# Designing a minibinder against a bacterial HPr domain-containing protein

One leucine gives this target site its character: side chains from two helices of the binder converge on it. The target is an HPr domain-containing protein from bacteria.

Target sequence: MSQRTIIFSSPEDVLNFVRTVEKYPYDMDLESGRAVVDAKSLLGLMNLGLNKEIELKVYDENCQDLFDEISEYFAA

Starting binder: PFDIQKVVKELMELLEGASPAVKKAVDRAILDKYEKAKEADDDESVDVKLFNILQEVLPEVKAKKAAQQ

Predicted structure:
Amino acid sequence: MSQRTIIFSSPEDVLNFVRTVEKYPYDMDLESGRAVVDAKSLLGLMNLGLNKEIELKVYDENCQDLFDEISEYFAA
Amino acid sequence: PFDIQKVVKELMELLEGASPAVKKAVDRAILDKYEKAKEADDDESVDVKLFNILQEVLPEVKAKKAAQQ
């Protein structure tokens, strides 16, 4: 399992994120507080909200190709 | 003026209990409509495009849910 902290700054970020991650075969979750959402669920992500830290959990240890493409969303 | 998150919450409540396939189909419809809106009007803001799309999709989901009863 690989984990990164991400932030969405706009609804367009959410749309672009989902389009990107849906191309990859990994199972992935986003967590915010008590909420857990499939990272490939557009409505779920829109419901998490903007401008706050969200934990991305990718259930594969070999996902650097994904992380390279989504690094613009990383908080740190 | 645009409360995208309120419309999203309403959609998710309507889709509660729906199959994963139905939820994915709704997500796909939103994504496809967004891509078409970008091609049609590049000057309109993302927020306006998305709000209009969600307002279009919402009654379609409501109609399908009513038909299941």
């Amino acid at each position: 399992m690989s984990q990164r902290t991400i932030i969405f700054s706009s609804p367009e970020d959410v749309l672009n994120f989902v389009r990107t991650v849906e191309k990859y075969p990994y199972d992935m979750d986003l967590e915010s507080g008590r909420a857990v959402v499939d990272a490939k669920s557009l409505l779920g992500l829109m419901n998490l909200g903007l401008n706050k830290e969200i934990e991305l959990k990718v259930y594969d240890e070999n996902c650097q190709d994904l992380f390279d493409e989504i690094s613009e969303y990383f908080a740190a | 003026p645009f409360d995208i998150q309120k419309v999203v919450k309403e959609l998710m409540e309507l889709l509660e209990g729906a199959s994963p396939a139905v939820k994915k189909a709704v997500d796909r419809a939103i994504l496809d409509k967004y891509e078409k809106a970008k091609e049609a009007d590049d000057d309109e803001s993302v927020d306006v495009k998305l709000f209009n799309i969600l307002q279009e999709v919402l009654p379609e989901v409501k109609a399908k849910k009513a038909a299941q009863q």

That leucine is the target's Leu43. In the starting binder, Val8, Leu11 and Met12 of helix 1 and Ile30 of helix 2 lie against it, while the side chain of Asp27 hydrogen-bonds to the backbone of Leu42 and Leu43. Nearby, the binder's Glu35 forms a salt bridge with the target's Arg19, and its Arg28 forms one with the target's Glu22. Every structure and every effect below comes from a prediction model's view of the interface, and no experiment has confirmed any of it. Each round changes the incumbent, the best design so far.

## Two helices around Leu42 and Leu43

Do p.Glu16Arg and p.Ala40Glu together make this binder a better binder? Glu16 is on helix 1 and Ala40 on helix 2, and neither has a steady contact with the target.

No, the prediction is no different, and the incumbent stays. Arg16 and Glu40 also make no steady contact, so even a reversed charge at position 16 probably has little to act on.

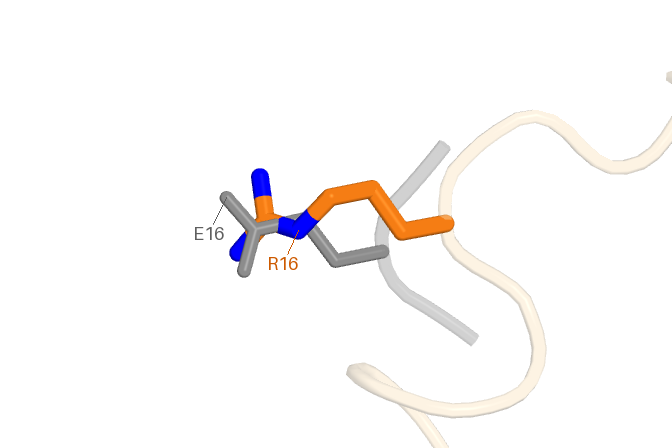
Close-up of p.Glu16Arg, with the old side chain gray, the new one orange and target residues blue wherever they are close enough to be drawn, as none is here. Only one of the repeated predictions is pictured each time, with dashes for its possible hydrogen bonds; some don't hold up in repeat predictions, and the text doesn't count them.

Weaker or stronger: the binder with p.Val8Ala, p.Val26Phe, p.Asp27Glu and p.Glu35Lys? Val8 covers the target's Leu43, Met46 and Asn47; Val26 only grazes Leu43; Asp27 and Glu35 make the polar contacts described above.

Weaker, the model predicts, so the incumbent stays. Ala8 reaches only Met46. Glu27 keeps the backbone hydrogen bonds and adds Ser41, but Phe26 and Lys35 find no steady contact. A likely contributor is charge: Lys35 has the same sign as Arg19, and the salt bridge is gone.

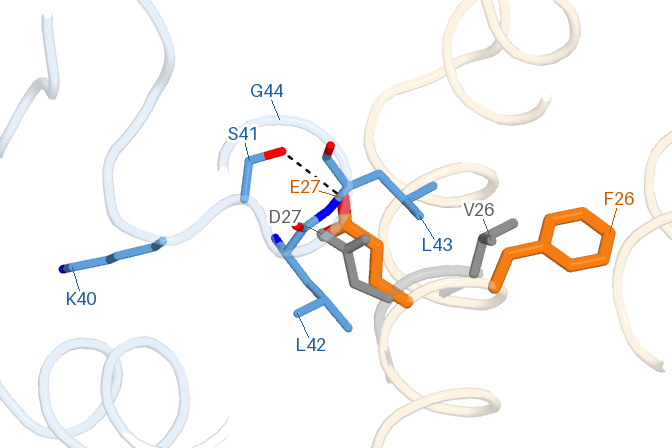
Close-up of p.Asp27Glu and p.Val26Phe, with the target's Lys40, Ser41, Leu42, Leu43 and Gly44.

## Helix 3 beside Pro11, Glu12 and Leu15

After p.Val46Pro and p.Leu50Ile, does the binder bind the target more or less avidly? Both residues are on helix 3. Val46 rests against the target's Glu12, and Leu50 against Met46.

More avidly, according to the model, and this binder becomes the incumbent. Pro46 keeps Glu12, while Ile50 now meets Pro11, Glu12 and Leu15. Elsewhere, Ile4 reaches Pro11, Leu31 reaches Leu15, and Tyr34 hydrogen-bonds to Glu12. The added nonpolar contact probably helps, though the two changes are not separated.

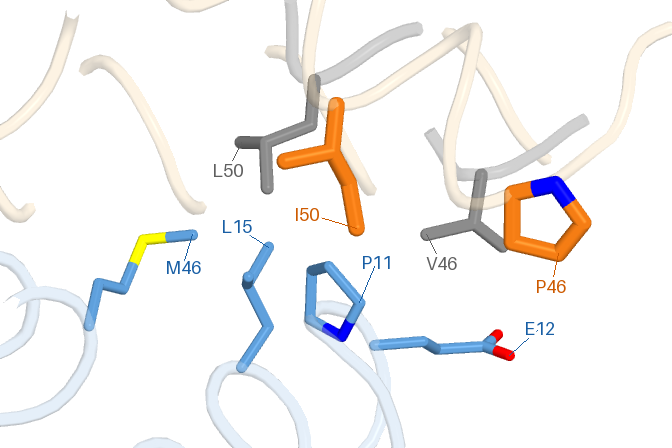
Close-up of p.Leu50Ile and p.Val46Pro, with the target's Pro11, Glu12, Leu15 and Met46.

Say we engineered p.Gln5Phe, p.Leu11Glu, p.Asp27His and p.Leu54Ala into the binder. Gain, loss, or no real change in binding? Gln5 hydrogen-bonds to the backbone of Met46, Leu11 covers Leu43, Asp27 holds the Leu42–Leu43 backbone, and Leu54 brushes Leu43 and Met46.

Loss, and a large one by prediction; the incumbent stays. The model no longer places the binder with confidence, so the new contacts cannot be read. Glu11 would set a charge against an oily leucine, which may be part of the trouble.

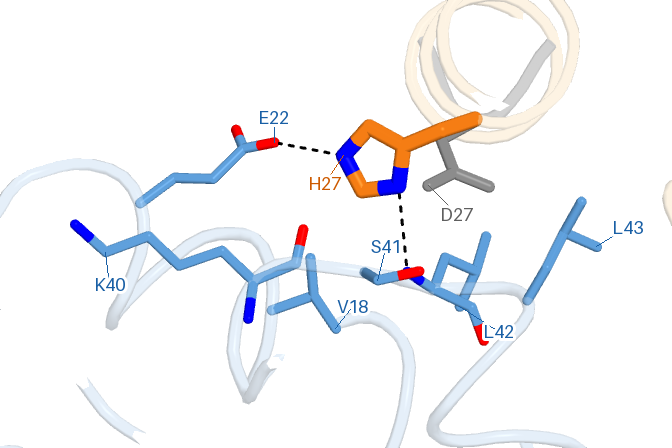
Close-up of p.Asp27His, with the target's Val18, Glu22, Lys40, Ser41, Leu42 and Leu43.

Is binding to the target diminished in the p.Lys6Gly, p.Lys62Arg variant? Lys6 is on helix 1 and Lys62 on helix 3, both without steady target contact.

No, it is undiminished in the model, and the incumbent stays. Gly6 and Arg62 are equally out of touch with the target, which fits the flat result.

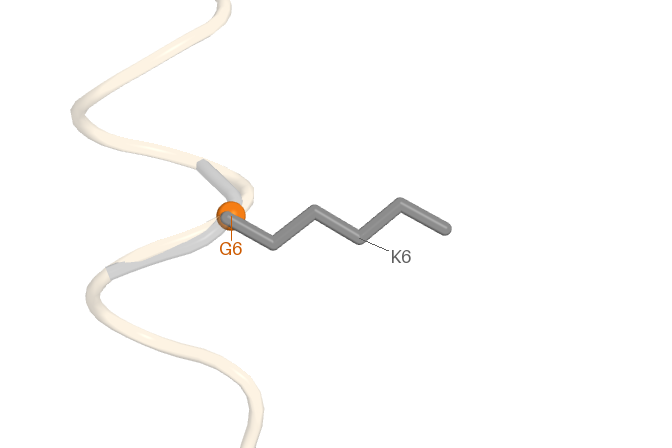
Close-up of p.Lys6Gly, where no target residue is close enough to be drawn.

## Helix 2 and its neighbors at Leu42

Do p.Ile30Leu and p.Leu54Trp make this binder a better binder? Ile30 touches the target's Leu42 and Leu43, and Leu54 skims Leu43 and Met46.

No, a far worse one, the model predicts, and the incumbent stays. Trp54 gains Leu15, Leu42 and Met46, but Leu30 keeps only Leu42, Val8 loses Leu43, Met12 loses Gly44, and Leu31 trades Leu15 for Val18. Tryptophan's bulk may be displacing its neighbors.

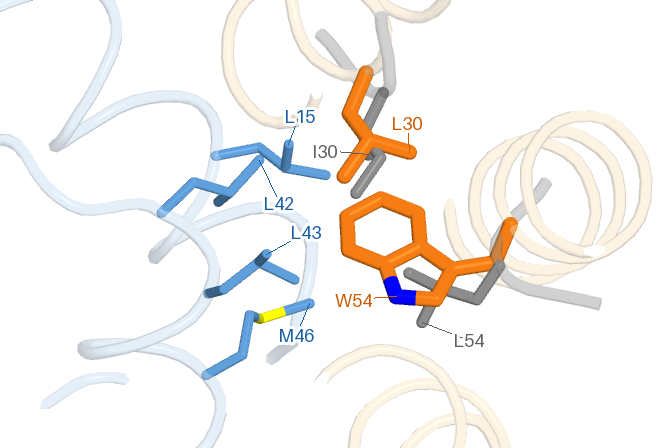
Close-up of p.Leu54Trp and p.Ile30Leu, with the target's Leu15, Leu42, Leu43 and Met46.

Weaker or stronger: the binder with p.Ile4Ser, p.Val26Ile, p.Leu31Ile and p.Leu54Tyr? Ile4 sits against Pro11, Val26 grazes Leu43, Leu31 spans Leu15, Arg19 and Leu42, and Leu54 skims Leu43 and Met46.

Much weaker, by prediction; the incumbent stays. Ser4 loses Pro11 and Ile31 loses Leu15, while Ile26 is unchanged and Tyr54 settles on Met46. Serine is small and polar, a likely poor substitute beside proline, but the four changes came together.

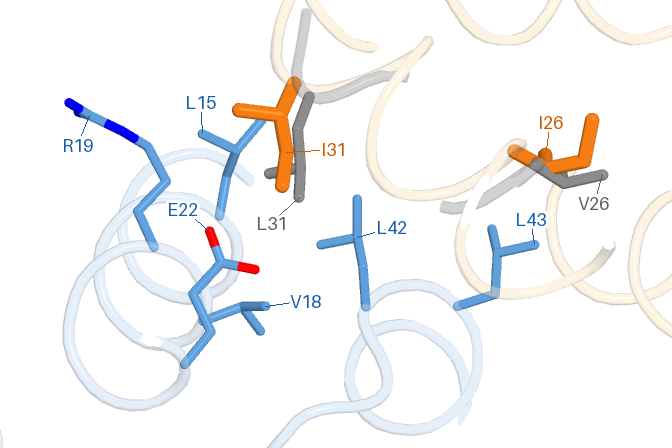
Close-up of p.Leu31Ile and p.Val26Ile, with the target's Leu15, Val18, Arg19, Glu22, Leu42 and Leu43.

## From Met46 and Asn47 to Pro11

After p.Gln5Met, p.Asp41His, p.Val48Ala and p.Phe51Tyr, does the binder bind the target more or less avidly? Gln5 hydrogen-bonds to the backbone of Met46. The other three, one in a loop and two on helix 3, have no steady target contact.

More avidly, the model suggests, and this binder becomes the incumbent. Met5 gives up the hydrogen bond and lies against Met46 and Asn47, while the other three still touch nothing steadily. An oily side chain probably suits Met46, though the round does not isolate it.

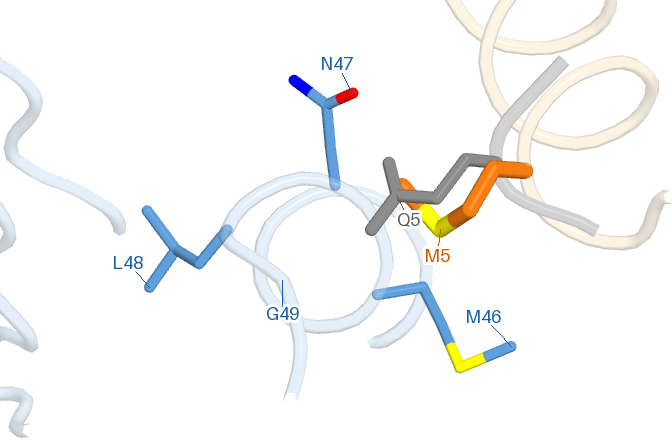
Close-up of p.Gln5Met, with the target's Met46, Asn47, Leu48 and Gly49.

Say we engineered p.Lys38Gly and p.Asp47Glu into the binder. Gain, loss, or no real change in binding? Lys38, on helix 2, brushes Glu12 and Asn16; Asp47, on helix 3, rests against Pro11.

Loss, as predicted, and the incumbent stays. Gly38 has no side chain to offer, and Glu47 just reaches Ser10 instead of Pro11. Leu31 also loses Leu15, and Tyr34 its packing against Glu12. Reduced contact is the likely reason.

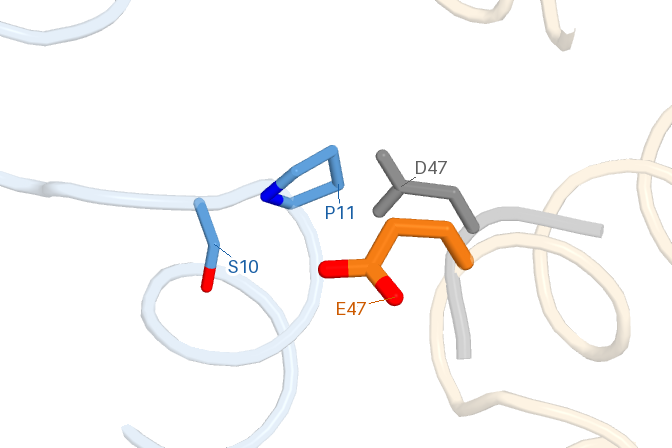
Close-up of p.Asp47Glu, with the target's Ser10 and Pro11.

Is binding to the target diminished in the p.Leu11Met, p.Ile30Val, p.Leu31Ile, p.Ile50Asn variant? Leu11 covers Leu43; Ile30 covers Leu42 and Leu43; Leu31 spans Leu15, Arg19 and Leu42; Ile50 meets Pro11, Glu12 and Leu15.

Yes, severely diminished in the model, so the incumbent stays. The whole binder shifts. Met11 touches Leu43 and Met46, Val30 only Leu43, and Ile31 little more than Ser41. Asn50 hydrogen-bonds to Glu22 and lies on Leu42, while Met5 loses both its partners. Polar Asn50 probably suits the old nonpolar spot poorly.

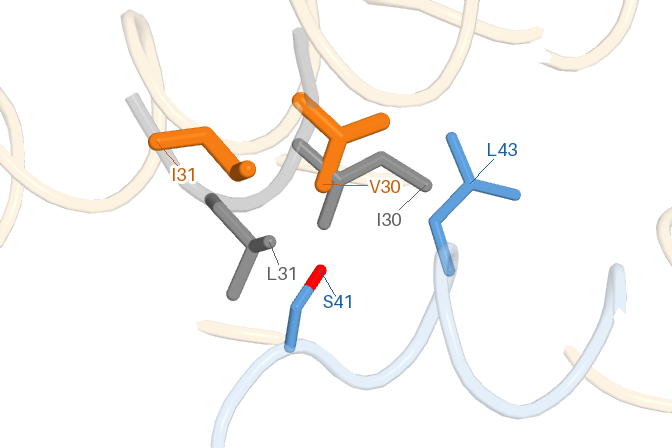
Close-up of p.Leu31Ile and p.Ile30Val, the old binder laid onto the new pose, with the target's Ser41 and Leu43.

Do p.Leu15Tyr, p.Arg28Thr, p.Leu31Phe and p.Glu35Lys make this binder a better binder? Leu15 grazes Leu43, Arg28 pairs with Glu22 though it also sits near Arg19, Leu31 spans Leu15, Arg19 and Leu42, and Glu35 pairs with Arg19.

No, a far worse one, by prediction; the incumbent stays. Tyr15 lies on Leu43, and Phe31 keeps its partners and adds Val18. Yet Thr28 and Lys35 make no steady contact, and Val8 loses Leu43. Losing two salt bridges is the likeliest cost.

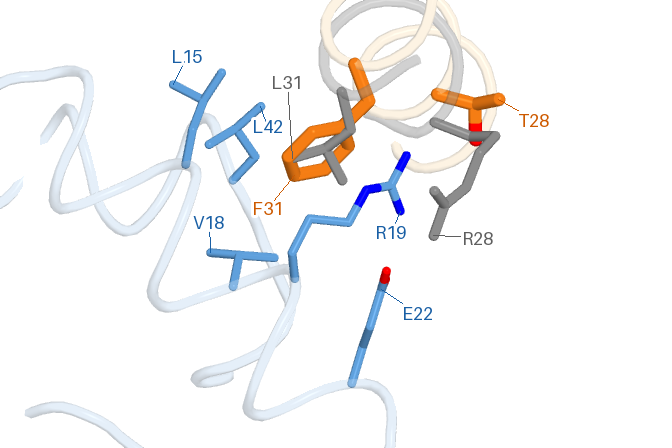
Close-up of p.Leu31Phe and p.Arg28Thr, with the target's Leu15, Val18, Arg19, Glu22 and Leu42.

Weaker or stronger: the binder with p.Val8Leu and p.Asp47Glu? Val8 touches Leu43, Met46 and Asn47, and Asp47 touches Pro11.

Far weaker, the model predicts, and the incumbent stays. Leu8 keeps only Met46, Met5 loses Met46 and Asn47, and Lys9 loses its hydrogen bond to Asn47. Glu47 now sits near Glu12, a like charge. Leucine may simply be too large at position 8.

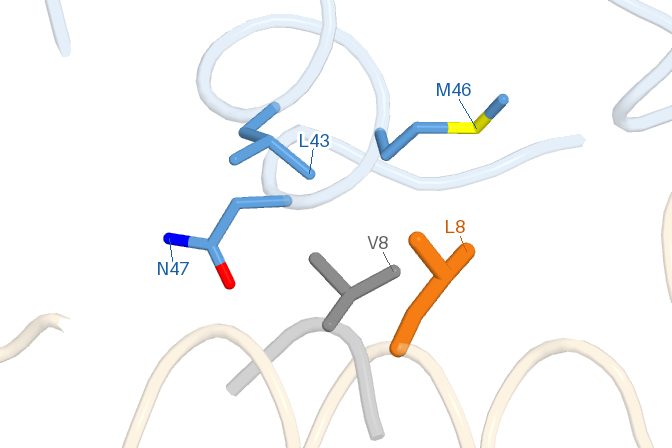
Close-up of p.Val8Leu, with the target's Leu43, Met46 and Asn47.

## Oily and charged contacts across the helices

After p.Met5Phe, p.Val8Glu, p.Asp27Arg and p.Tyr34Asp, does the binder bind the target more or less avidly? Met5 and Val8 cover Met46 and Asn47, Val8 also Leu43; Asp27 holds the Leu42–Leu43 backbone; Tyr34 hydrogen-bonds to Glu12 and lies against it and Leu15.

Far less avidly, it seems from the model, and the incumbent stays. No placement is trustworthy, so new contacts cannot be described. Glu8 and Asp34 would bring negative charge to oily Leu43 and acidic Glu12, a plausible part of the loss.

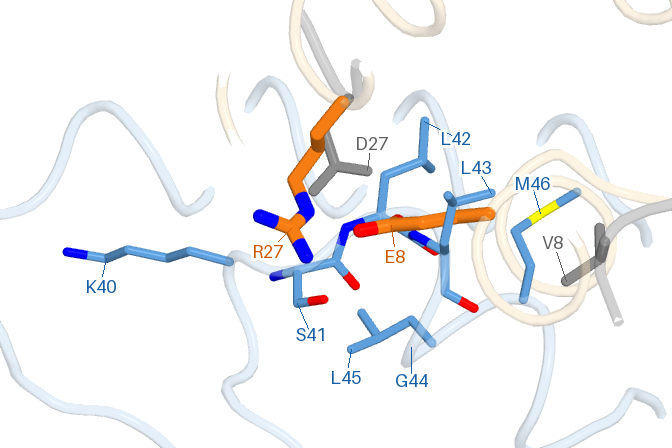
Close-up of p.Asp27Arg and p.Val8Glu, the variant laid onto the earlier design's pose, with the target's Lys40, Ser41, Leu42, Leu43, Gly44, Leu45 and Met46.

Say we engineered p.Glu10Gln, p.Glu44Asp, p.Lys49Leu and p.Ile53Val into the binder. Gain, loss, or no real change in binding? None of the four old residues has a steady target contact.

No real change is predicted, and the incumbent stays. None of the new residues gains a steady contact either, which probably explains the result.

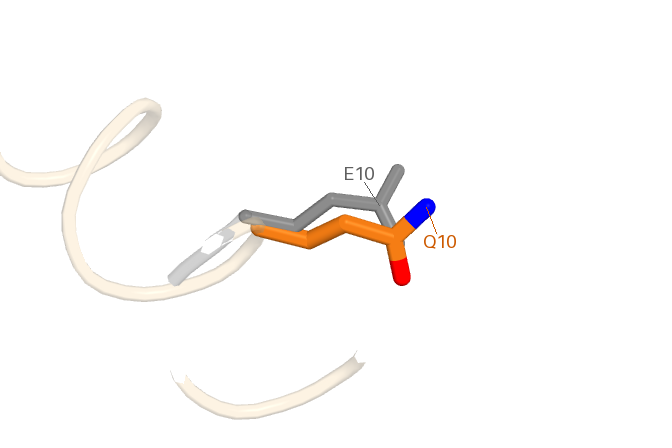
Close-up of p.Glu10Gln, where no target residue is close enough to be drawn.

Is binding to the target diminished in the p.Leu11Gln, p.Asp27Glu, p.Arg28Tyr, p.Leu31Val variant? Leu11 covers Leu43, Asp27 holds the Leu42–Leu43 backbone, Arg28 pairs with Glu22, and Leu31 spans Leu15, Arg19 and Leu42.

Yes, greatly diminished by prediction, and the incumbent stays. The model finds no reliable placement, so the contacts are unknown. Polar Gln11 facing oily Leu43 is one likely problem among four changes.

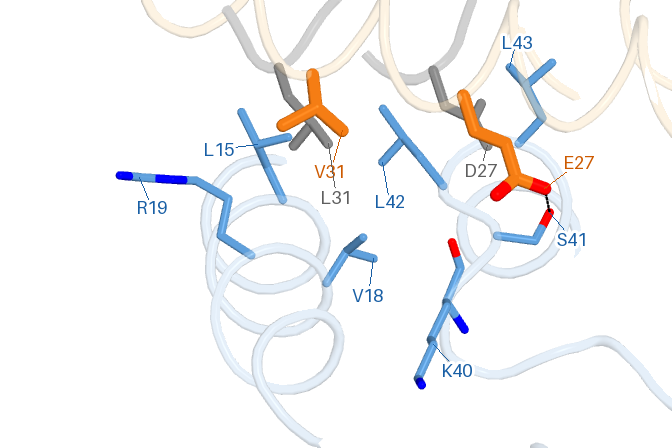
Close-up of p.Asp27Glu and p.Leu31Val, with the target's Leu15, Val18, Arg19, Lys40, Ser41, Leu42 and Leu43.

Do p.Pro1Gln, p.Phe2Tyr, p.Lys9Gln and p.Lys65Leu make this binder a better binder? Lys9 hydrogen-bonds to Asn47; the other three have no steady target contact.

Yes, the model predicts, and this binder becomes the incumbent. The contacts do not explain why: Gln9 only grazes Asn47, and the other new residues touch nothing steadily. Near Arg19, Lys38 moves close while Arg28 moves off.

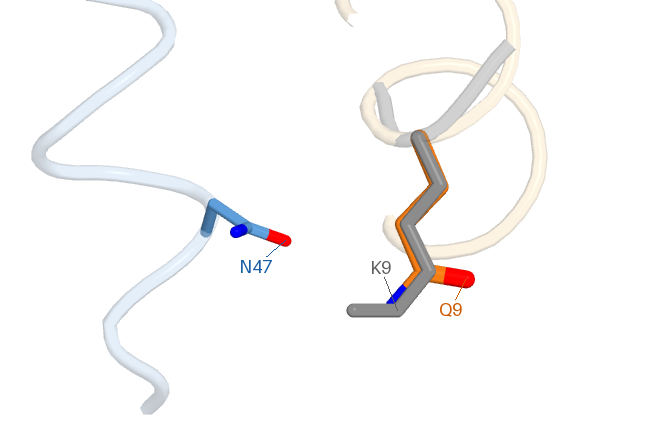
Close-up of p.Lys9Gln, with the target's Asn47.

## Pro11, Arg19 and Glu22

Weaker or stronger: the binder with p.Ile4Glu, p.Arg28Leu, p.Glu35Thr and p.Asp47Arg? Ile4 rests against Pro11, Asp47 grazes it, Arg28 pairs with Glu22, and Glu35 pairs with Arg19.

Weaker, by prediction; the incumbent stays. Glu4 and Arg47 both lie against Pro11, but Leu28 has no steady contact and Thr35 only skims Arg19. Two uncharged replacements end two salt bridges, the likely cost.

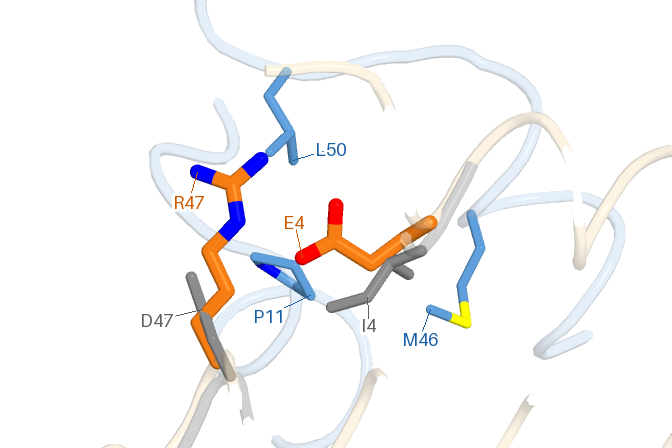
Close-up of p.Ile4Glu and p.Asp47Arg, with the target's Pro11, Met46 and Leu50.

After p.Met5Ile, p.Leu15Asn, p.Leu31Arg and p.Glu35Thr, does the binder bind the target more or less avidly? Met5 covers Met46 and Asn47, Leu15 grazes Leu43, Leu31 spans Leu15, Arg19 and Leu42, and Glu35 pairs with Arg19.

Far less avidly, the model suggests, and the incumbent stays. Arg31 pairs with Glu22, but Arg28 loses that pairing and Asp27 its hydrogen bond to Leu43. Ile5, Asn15 and Thr35 make only glancing contacts. A charge replacing oily Leu31 is a likely contributor.

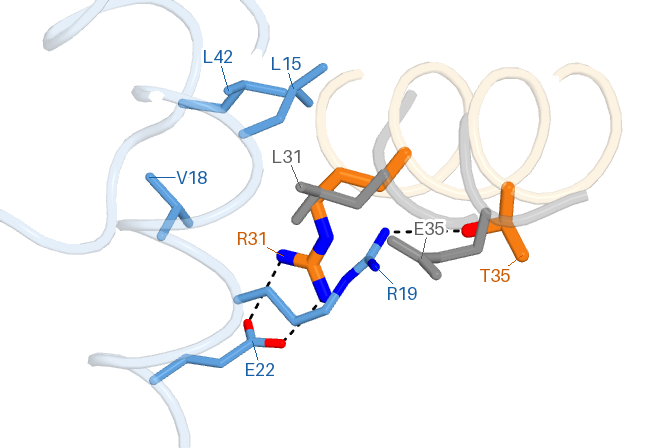
Close-up of p.Leu31Arg and p.Glu35Thr, with the target's Leu15, Val18, Arg19, Glu22 and Leu42.

Say we engineered p.Ile4Met, p.Met12Leu, p.Asp27His and p.Leu31Ala into the binder. Gain, loss, or no real change in binding? Ile4 touches Pro11; Met12 touches Leu43, Gly44 and Asn47; Asp27 holds the Leu42–Leu43 backbone; Leu31 spans Leu15, Arg19 and Leu42.

Loss, predicted to be large, and the incumbent stays. Met4 keeps Pro11, and Leu12 loses only Gly44. His27 lies against Ser41, Leu42 and Leu43 without the hydrogen bonds, and Ala31 keeps only Arg19, probably because it is so small.

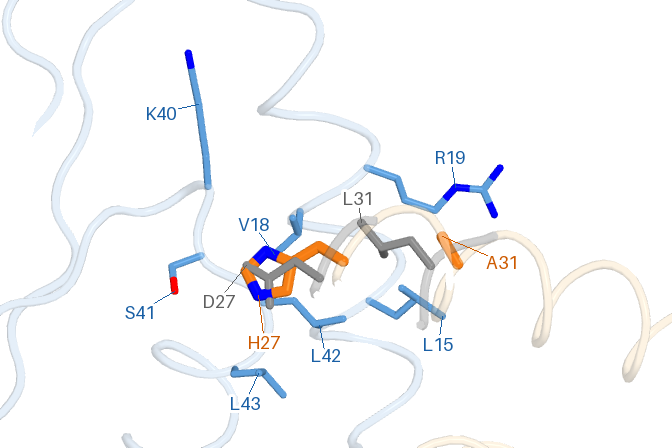
Close-up of p.Asp27His and p.Leu31Ala, with the target's Leu15, Val18, Arg19, Lys40, Ser41, Leu42 and Leu43.

## The whole interface

The best design overall is the binder carrying p.Pro1Gln, p.Phe2Tyr, p.Lys9Gln and p.Lys65Leu on top of the two earlier improvements. It is predicted to be far better than the start, with a confidently modelled interface.

Final binder: QYDIMKVVQELMELLEGASPAVKKAVDRAILDKYEKAKEAHDDESPDAKIYNILQEVLPEVKAKLAAQQ

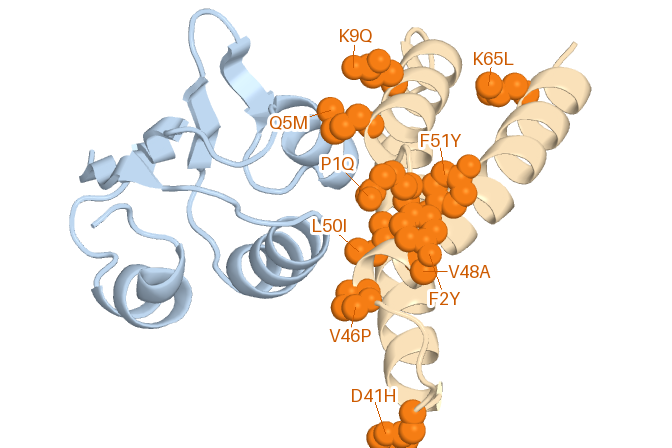
The whole final complex, with the target pale blue, the binder pale orange, and the side chains that differ from the start shown as orange spheres.

## What this target wants from a binder

The predictions favor an oily strip on helix 1: Met5, Val8, Leu11 and Met12 against Leu43, Met46 and Asn47. Size matters as well as oiliness, since alanine, leucine and glutamate at position 8 all came with losses, as did phenylalanine and isoleucine at position 5.

On helix 2, they favor Ile30 and Leu31 as they are; every replacement at either came with a large loss, though always in company. Asp27 should keep its acid for the Leu42–Leu43 backbone. Even glutamate, which can keep those hydrogen bonds, appeared only in losing sets. Arg28 and Glu35 are best kept to pair with Glu22 and Arg19; avoid lysine at 35. Tyr34 suits Glu12 and Leu15.

On helix 3, proline at 46 and isoleucine at 50 are favored as a pair, and asparagine at 50 is best avoided. Positions without steady target contact, such as 6, 10, 16 and 62, appear free to vary. Most rounds mixed several changes, so these preferences are firmer for the interface as a whole than for any single residue.